The target is a TIGR03067 domain-containing protein from Bacteroidota.

Target sequence: MKLLTFIAFLTISLNGQLPISTKVQQQLDGTWLPIRQEINGEQIPDKFLSIQKLILSGNDFSMTAESTDKGKFDYEERKMDIYVKEGANAGKHFTAIYKLENDLLTICYNLGGDSYPEAFDTSNQPLFFMSVFKRSTE

Starting nanobody, numbered sequentially like the target: EVQLVESGGGLVQAGGSLRLFCAASGFTISRDSFAWLRQAPGKRREWVALITSSGIPLYADSVKDRFTISRDNAKNTVSLQMNSLKPEDTAIYFCARMQNMIPTLWGQGTQVTVSS

Co-folded model of the target and the binder:
């Protein structure tokens, strides 16, 4: 009997959260190809990008370069946490910030997993890695 | 212990050649990719070449057609043949183990000096 009163108050709060989460998840799903990468402020040559592909599906990721890493990622509006479960980097946790602008996905990683980057900049940060991805039409 | 050790550096005249070696110990290289990077005095470290575990080479534009990266899994080594050397190739050259594009192990470097 008193449980019904609490349900009425909860429905308003839950409705405000679900649409935002769903929209972000749908916007990130897909196959992503890197167009720019840098580590510690040094740009990776474009020819090194050609072997790479990122696939996002829900909270699952697959990152292929020489080999394939797979795992889970959690995200909120600006922050991302990447947990590698399979592949050469299995057991590692990366913290990151991300943005999606004009179908370009930018992820700036801290490969140390101990703090989130404060900007999309890897300068003077030996463990910071940034990748700008375009969505694959394939 | 797991390590990479570079060798083969030295002084060479412009137009000359050098071959660098990267010897791995404590692990077998057959499943890993490897990169050569270089750092000139007062400059940031830059990418030179990468070789995949299957032997596919990739090069920075500045060294393409002059440098050749190769691997010898039986000898547990990676090498960099450097031809037509220029003074701007003067740097400390580093070997790195790459695991899915993440550098996971570094050598201490070998000096290459190209005189005019």
């Amino acid at each position: 009997m008193k449980l019904l009163t609490f349900i009425a108050f909860l429905t308003i709060s839950l409705n405000g959260q679900l649409p935002i989460s769903t929209k972000v998840q749908q916007q990130l799903d897909g196959t992503w190809l890197p167009i720019r990468q840098e580590i510690n402020g040094e740009q990776i040559p474009d020819k090194f990008l050609s072997i790479q592909k990122l696939i996002l599906s829900g909270n699952d990721f697959s990152m292929t370069a020489e080999s394939t890493d797979k795992g889970k990622f959690d995200y909120e509006e600006r922050k991302m946490d990447i947990y590698v479960k399979e592949g050469a980097n299995a057991g590692k946790h990366f913290t990151a910030i991300y943005k999606l602008e004009n179908d370009l996905l930018t992820i700036c990683y801290n490969l140390g997993g101990d703090s989130y980057p404060e900007a999309f900049d890897t300068s003077n940060q030996p463990l910071f890695f940034m990748s700008v991805f375009k969505r694959s039409t394939e | 212990e797991v390590q990479l050790v570079e060798s083969g550096g030295g002084l060479v005249q412009a137009g000359g050649s050098l071959r660098l070696f990267c010897a791995a110990s404590g692990f077998t290289i057959s499943r890993d990719s490897f990169a050569w990077l270089r750092q000139a005095p007062g400059k940031r470290r830059e990418w030179v070449a990468l070789i995949t575990s299957s032997g596919i080479p990739l090069y920075a534009d500045s060294v393409k057609d002059r440098f050749t990266i190769s691997r010898d899994n039986a000898k547990n080594t990676v090498s960099l043949q450097m031809n037509s050397l220029k003074p701007e190739d003067t740097a400390i050259y580093f070997c790195a183990r790459m695991q899915n594009m993440i550098p996971t192990l570094w050598g201490q470097g070998t000096q290459v000096t190209v005189s005019s």

All structures and binding effects described here, however plausible, are computed rather than measured.

What does Y59K/N100D do to the starting nanobody? It is predicted to be deleterious, so the start remains the incumbent, the best design so far. In CDR3, N100 hydrogen-bonds to target D69 and the backbone of M63, A65 and S67, while Y59 in CDR2 only grazes target K47 and F48. The variant has no reliable pose. Aspartate lacks asparagine's donor group and could repel D69, although Y59K may also contribute.

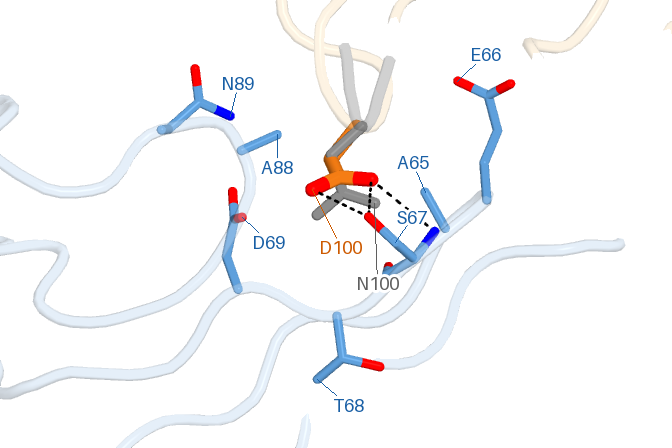
N100D near target A65, S67 and D69, with the old side chain gray, the new one orange and target residues blue. In every panel, a dashed line is a polar contact in that particular model; the discussion ignores those that don't recur across predictions.

How does S53N, in CDR2, fare? It is far superior by the score and becomes the incumbent. The backbone of S53 hydrogen-bonded to target E66, whereas N53 hardly reaches that residue. These contacts do not explain the gain.

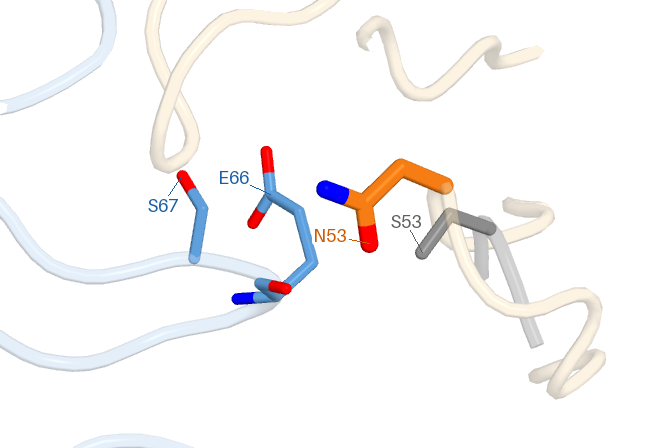
S53N beside target E66 and S67.

What follows from S33R/T52M? The pair is predicted to diminish binding greatly and is discarded. Binder S33, in CDR1, and T52, in CDR2, both rested against target E66. R33 adds a salt bridge to it and M52 lies on target F48 instead, but the pose shifts: framework W47 gains target E42 and loses I44 and F48, and binder L58 loses target I51. The larger side chains may displace the binder from this hydrophobic patch.

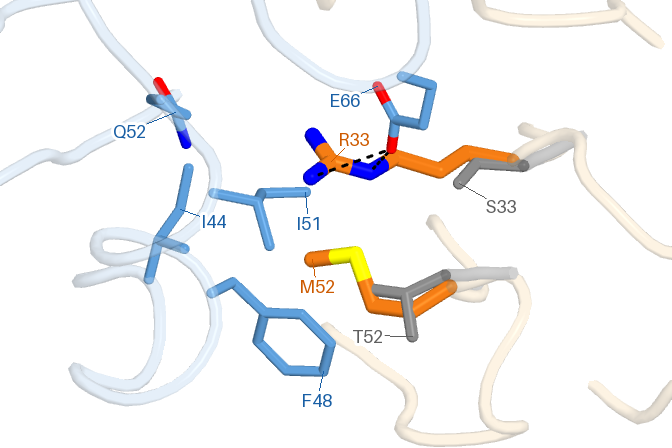
S33R/T52M with target I44, F48, I51 and E66, the old binder laid onto the new pose.

What about N53S/S54T/M98L? It underperforms badly in silico and is dropped. S53 recovers hydrogen bonds to target E66, position 54 stays out of steady contact, and CDR3 position 98 loses its faint touch on E66. Binder Q99 gains hydrogen bonds, but S33, L58 and Q99 lose their packing on target E66, I51 and A88, respectively. Since S53N alone helped so much, its reversal is the likeliest cause.

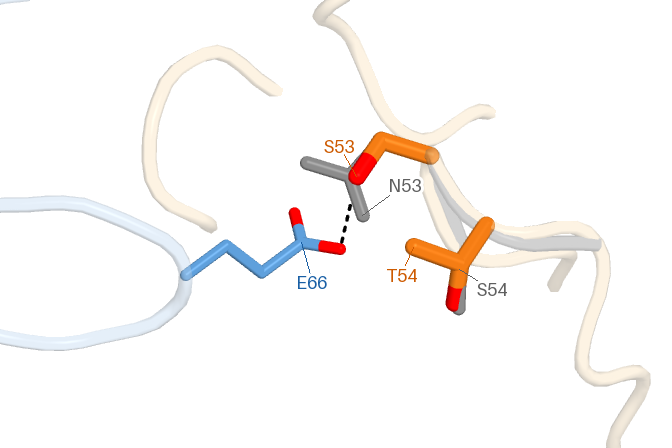
N53S/S54T near target E66, with the old binder laid onto the new pose.

How does CDR3 respond to N100F/I102E? The change is predicted to be strongly deleterious, leaving the incumbent in place. No trustworthy pose emerges. Phenylalanine cannot reproduce N100's side-chain hydrogen bonds, and glutamate puts a charge where I102 lay against the hydrophobic target residues F94 and L111. Either could be responsible.

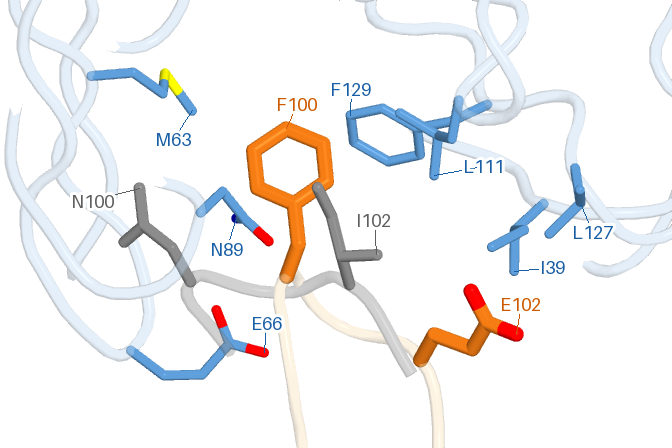
N100F/I102E among target I39, M63, E66, L111 and F129.

Where does L50Y/T52G/N100S stand? It is far inferior by the score and is set aside. Again the binder cannot be placed with confidence. Tyrosine adds bulk where L50 met target F48, glycine removes the side chain that met target E66, and serine may be too short for N100's hydrogen bonds. Their effects cannot be separated.

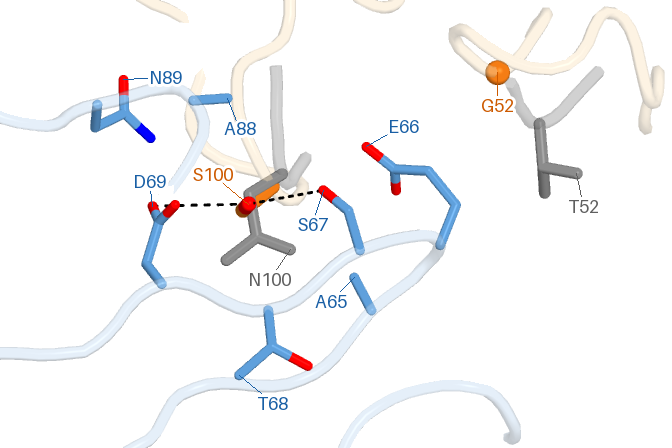
N100S and T52G near target A65, E66, S67 and D69.

What happens with L50I alone? It is predicted to diminish binding sharply, so leucine stays. I50 still contacts target F48, but binder S33 no longer packs against target E66, nor L58 against target I51. Isoleucine is as large and as nonpolar as leucine but branches closer to the backbone, which suggests that exact shape matters at this CDR2 position.

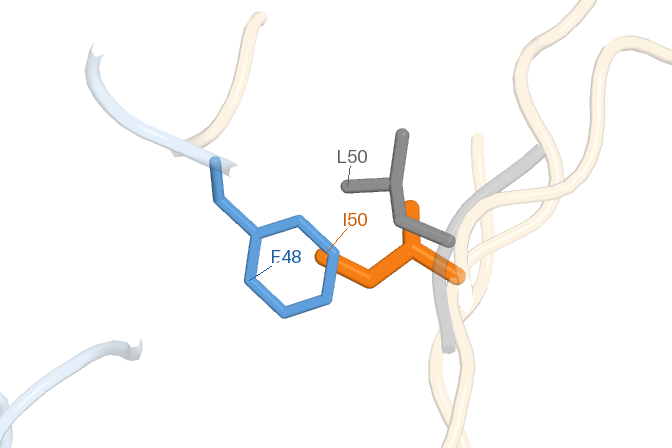
L50I against target F48.

And S33R by itself? It falls far below the incumbent in silico and is rejected. Arginine forms a salt bridge with target E66, but the pose moves. Binder T52 and I56 now meet target F48, while W47 loses target I44, P45 and F48, and binder D61 approaches the like-charged target E42. The salt bridge apparently cannot pay for this rearrangement, and S33R could account for the earlier S33R/T52M result too.

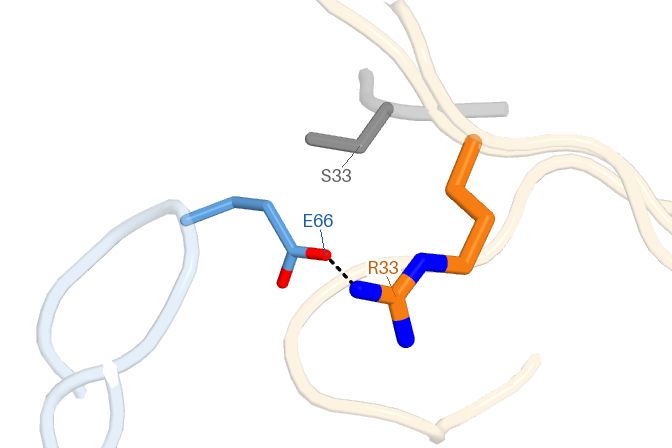
S33R beside target E66.

What is the effect of P57A/M98L/Q99K? It is predicted to be beneficial, and all three mutations enter the incumbent. Position 57, in CDR2, makes no steady contact before or after, and L98 skims target E66 as methionine did. K99, like glutamine, lies against target A88 and hydrogen-bonds through its backbone to target N89. The unchanged contacts offer no explanation, and no single mutation can be credited.

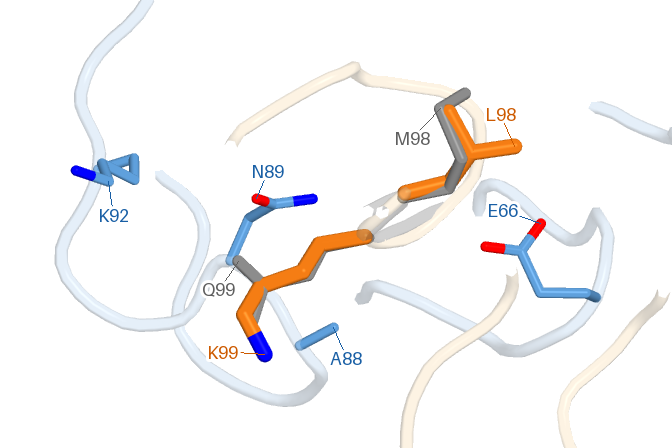
Q99K and M98L near target E66, A88, N89 and K92.

What does I56R bring to CDR2? It is predicted to be neutral and is not kept. Isoleucine had no lasting contact, whereas arginine's long side chain reaches target I51. An added contact need not improve a design.

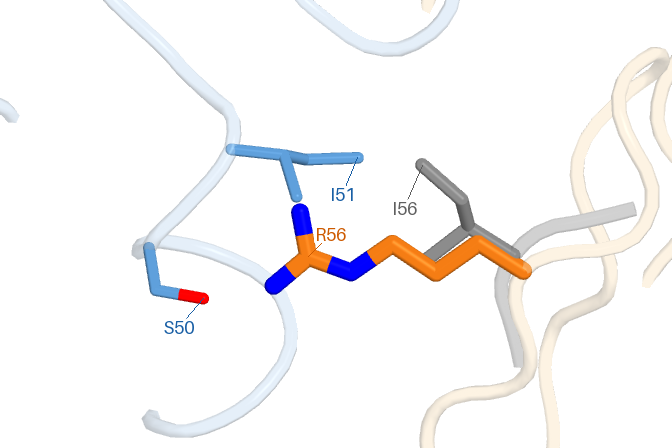
I56R near target S50 and I51.

How does L50H/L58I/K99S compare? It is markedly inferior by the score, and the incumbent holds. H50 still meets target F48, I58 keeps F48 but trades target I51 for K47, and S99 keeps the backbone bond to target N89 but loses A88. Binder N100 gains contacts, while framework R45 loses a salt bridge to target E42 and A60 leaves target P45. Poorer nonpolar packing is a plausible cause, though no one mutation is isolated.

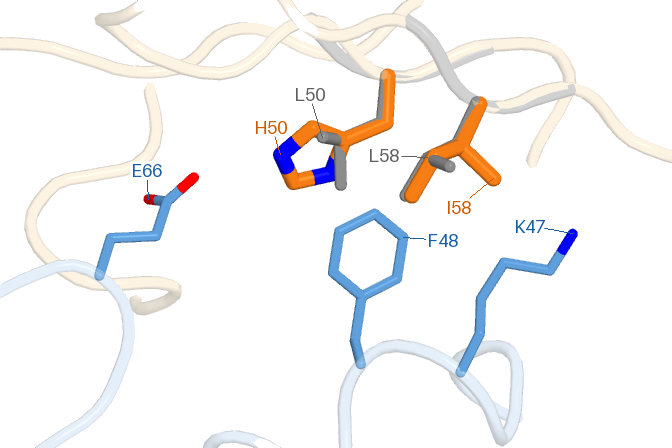
L58I and L50H near target K47, F48 and E66, with the old binder laid onto the new pose.

What comes of R31T/D32Y in CDR1? The pair is level with the incumbent in silico and is not adopted. Neither position touches the target consistently before or after, which fits the lack of effect.

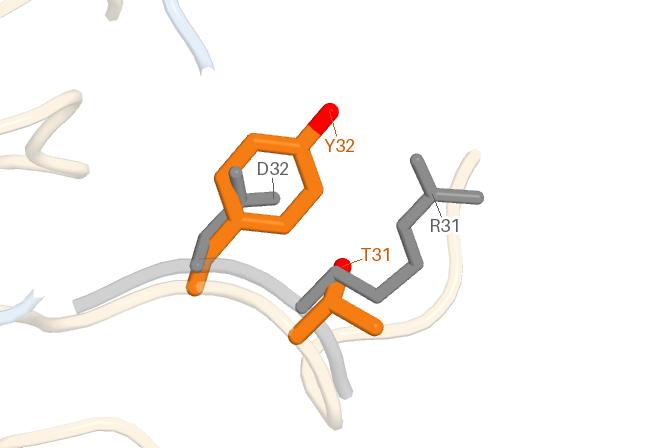
R31T/D32Y, with no target residue near enough to draw.

What does R31T do alone? It is predicted to leave binding about the same, so R31 stays. Threonine, like arginine, makes no steady contact. Binder R45 gains packing against target E42, without evident benefit.

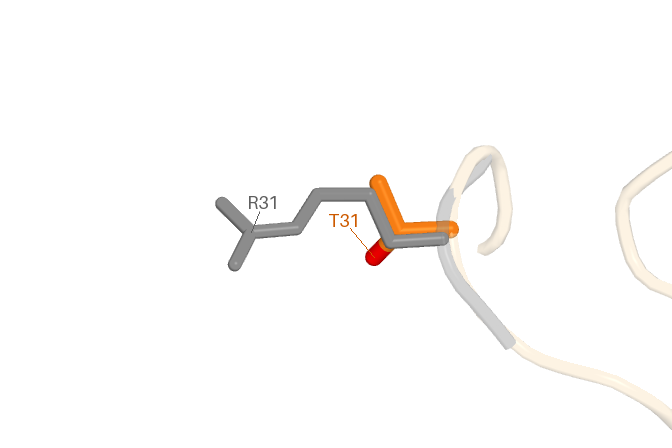
R31T, with no target residue close enough to show.

And D32Y alone? It too is predicted to be neutral and is left out. Tyrosine finds no steady partner on the target. The pair's result therefore did not conceal two opposing effects.

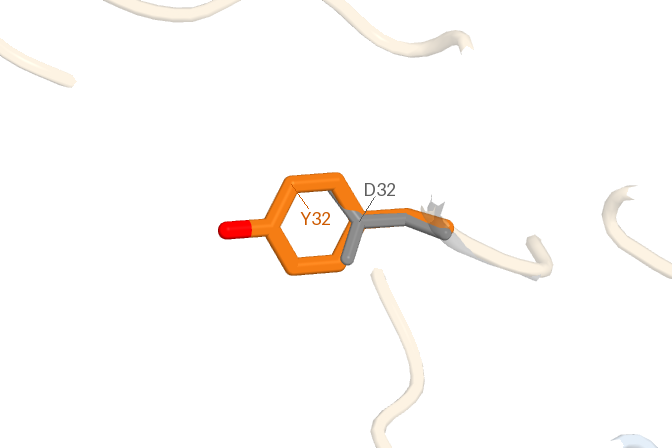
D32Y, with no target residue within drawing range.

What happens with D32Y/S33G? This combination outperforms the incumbent in silico and replaces it. G33 only brushes target E66, where serine had packed, and Y32 now rests on target A88. Binder N53 gains a backbone-to-backbone hydrogen bond with E66 and packs against target S67, and D61 packs against target K47. Some contacts go, including binder R45's salt bridge to target E42 and N100's bond to target A65. Because D32Y alone was neutral, S33G appears necessary, either by itself or in cooperation with tyrosine. Removing the side chain may let the loops settle around E66, consistent with the loss seen with bulky arginine.

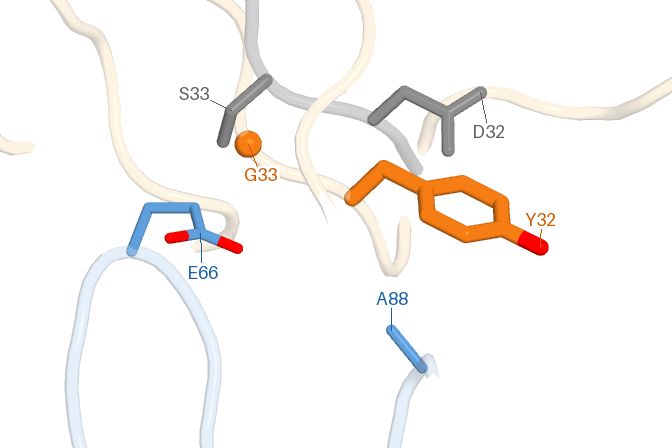
D32Y/S33G with target E66 and A88.

How does CDR2 take L50G/T52P/Y59Q? The set is predicted to be severely deleterious and is not retained. No dependable pose is found. Glycine removes the side chain that met target F48, proline constrains the backbone near target E66, and glutamine replaces a ring that only skirted target K47 and F48. Any of these could contribute.

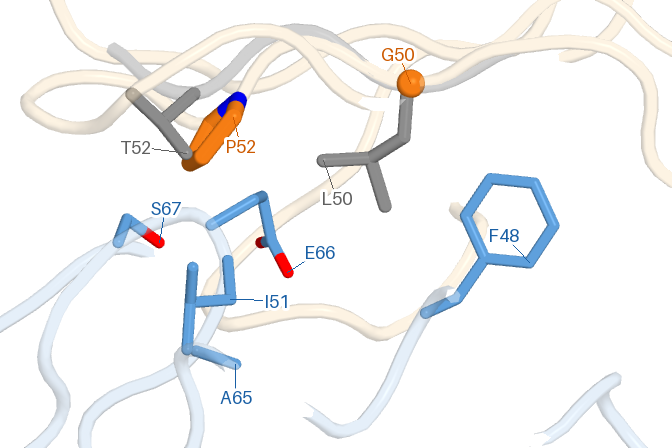
T52P and L50G near target F48, I51 and E66, with the variant laid onto the earlier design's pose.

What is the result of Y32I/L50V? It is inferior by the score, so the incumbent is unchanged. I32 loses tyrosine's contact with target A88, while V50 still meets target F48. In CDR3, K99 loses its packing on target N89, and M101 on target Q52. Valine branches near the backbone like the isoleucine tried earlier and may fit poorly for that reason, but losing the tyrosine could matter too.

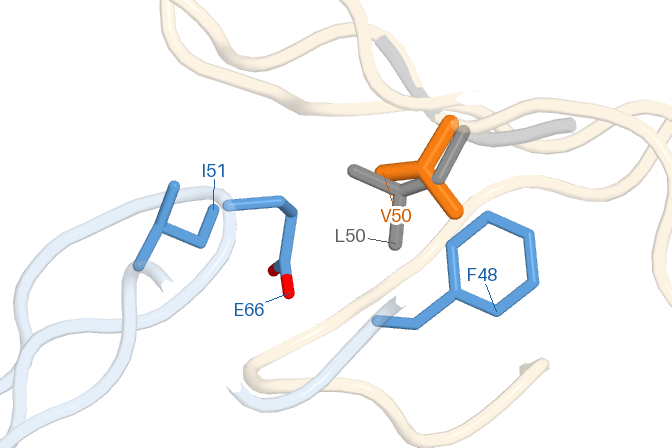
L50V near target F48, I51 and E66.

The best design overall carries D32Y/S33G/S53N/P57A/M98L/Q99K. It is far superior to the start by the score, and its interface is predicted with confidence.

Final sequence: EVQLVESGGGLVQAGGSLRLFCAASGFTISRYGFAWLRQAPGKRREWVALITNSGIALYADSVKDRFTISRDNAKNTVSLQMNSLKPEDTAIYFCARLKNMIPTLWGQGTQVTVSS

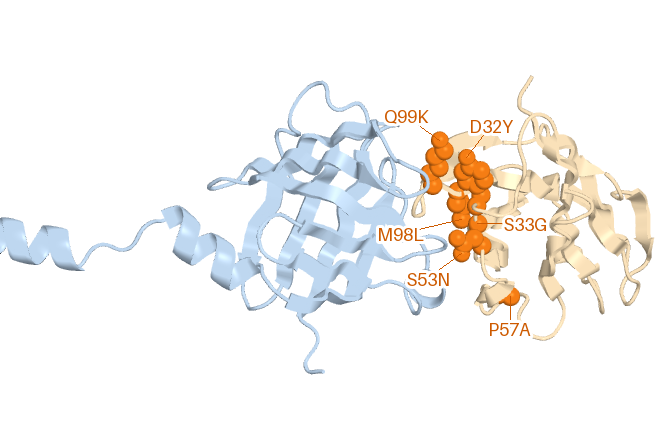
The final complex, with the target pale blue, the binder pale orange and the side chains that differ from the start as orange spheres.

The predictions favor a binder that covers the target's I44, P45, F48 and I51 with well-fitted nonpolar side chains, here W47, L50, L58 and A60. Every variant replacing L50 did worse, although only isoleucine was tested alone. Binder M101 and I102 extend the nonpolar contact, the latter onto target I39, L111 and F129. Binder D61 forms a salt bridge with target K47, and Y32 and K99 rest on target A88.

Around target E66, the predictions favor close packing and backbone hydrogen bonds, with glycine at binder position 33 alongside Y32, asparagine at 53 and threonine retained at 52. Binder N100 supplies a neutral amide beside target D69 and the nearby backbone, and every variant replacing it lost a reliable pose, though always with other mutations present. Positions 31 and 56 tolerated the changes tried. The changes to avoid are arginine at 33, even with its salt bridge, and reshaping L50, and, less certainly, replacing N100 or putting a charge at 102.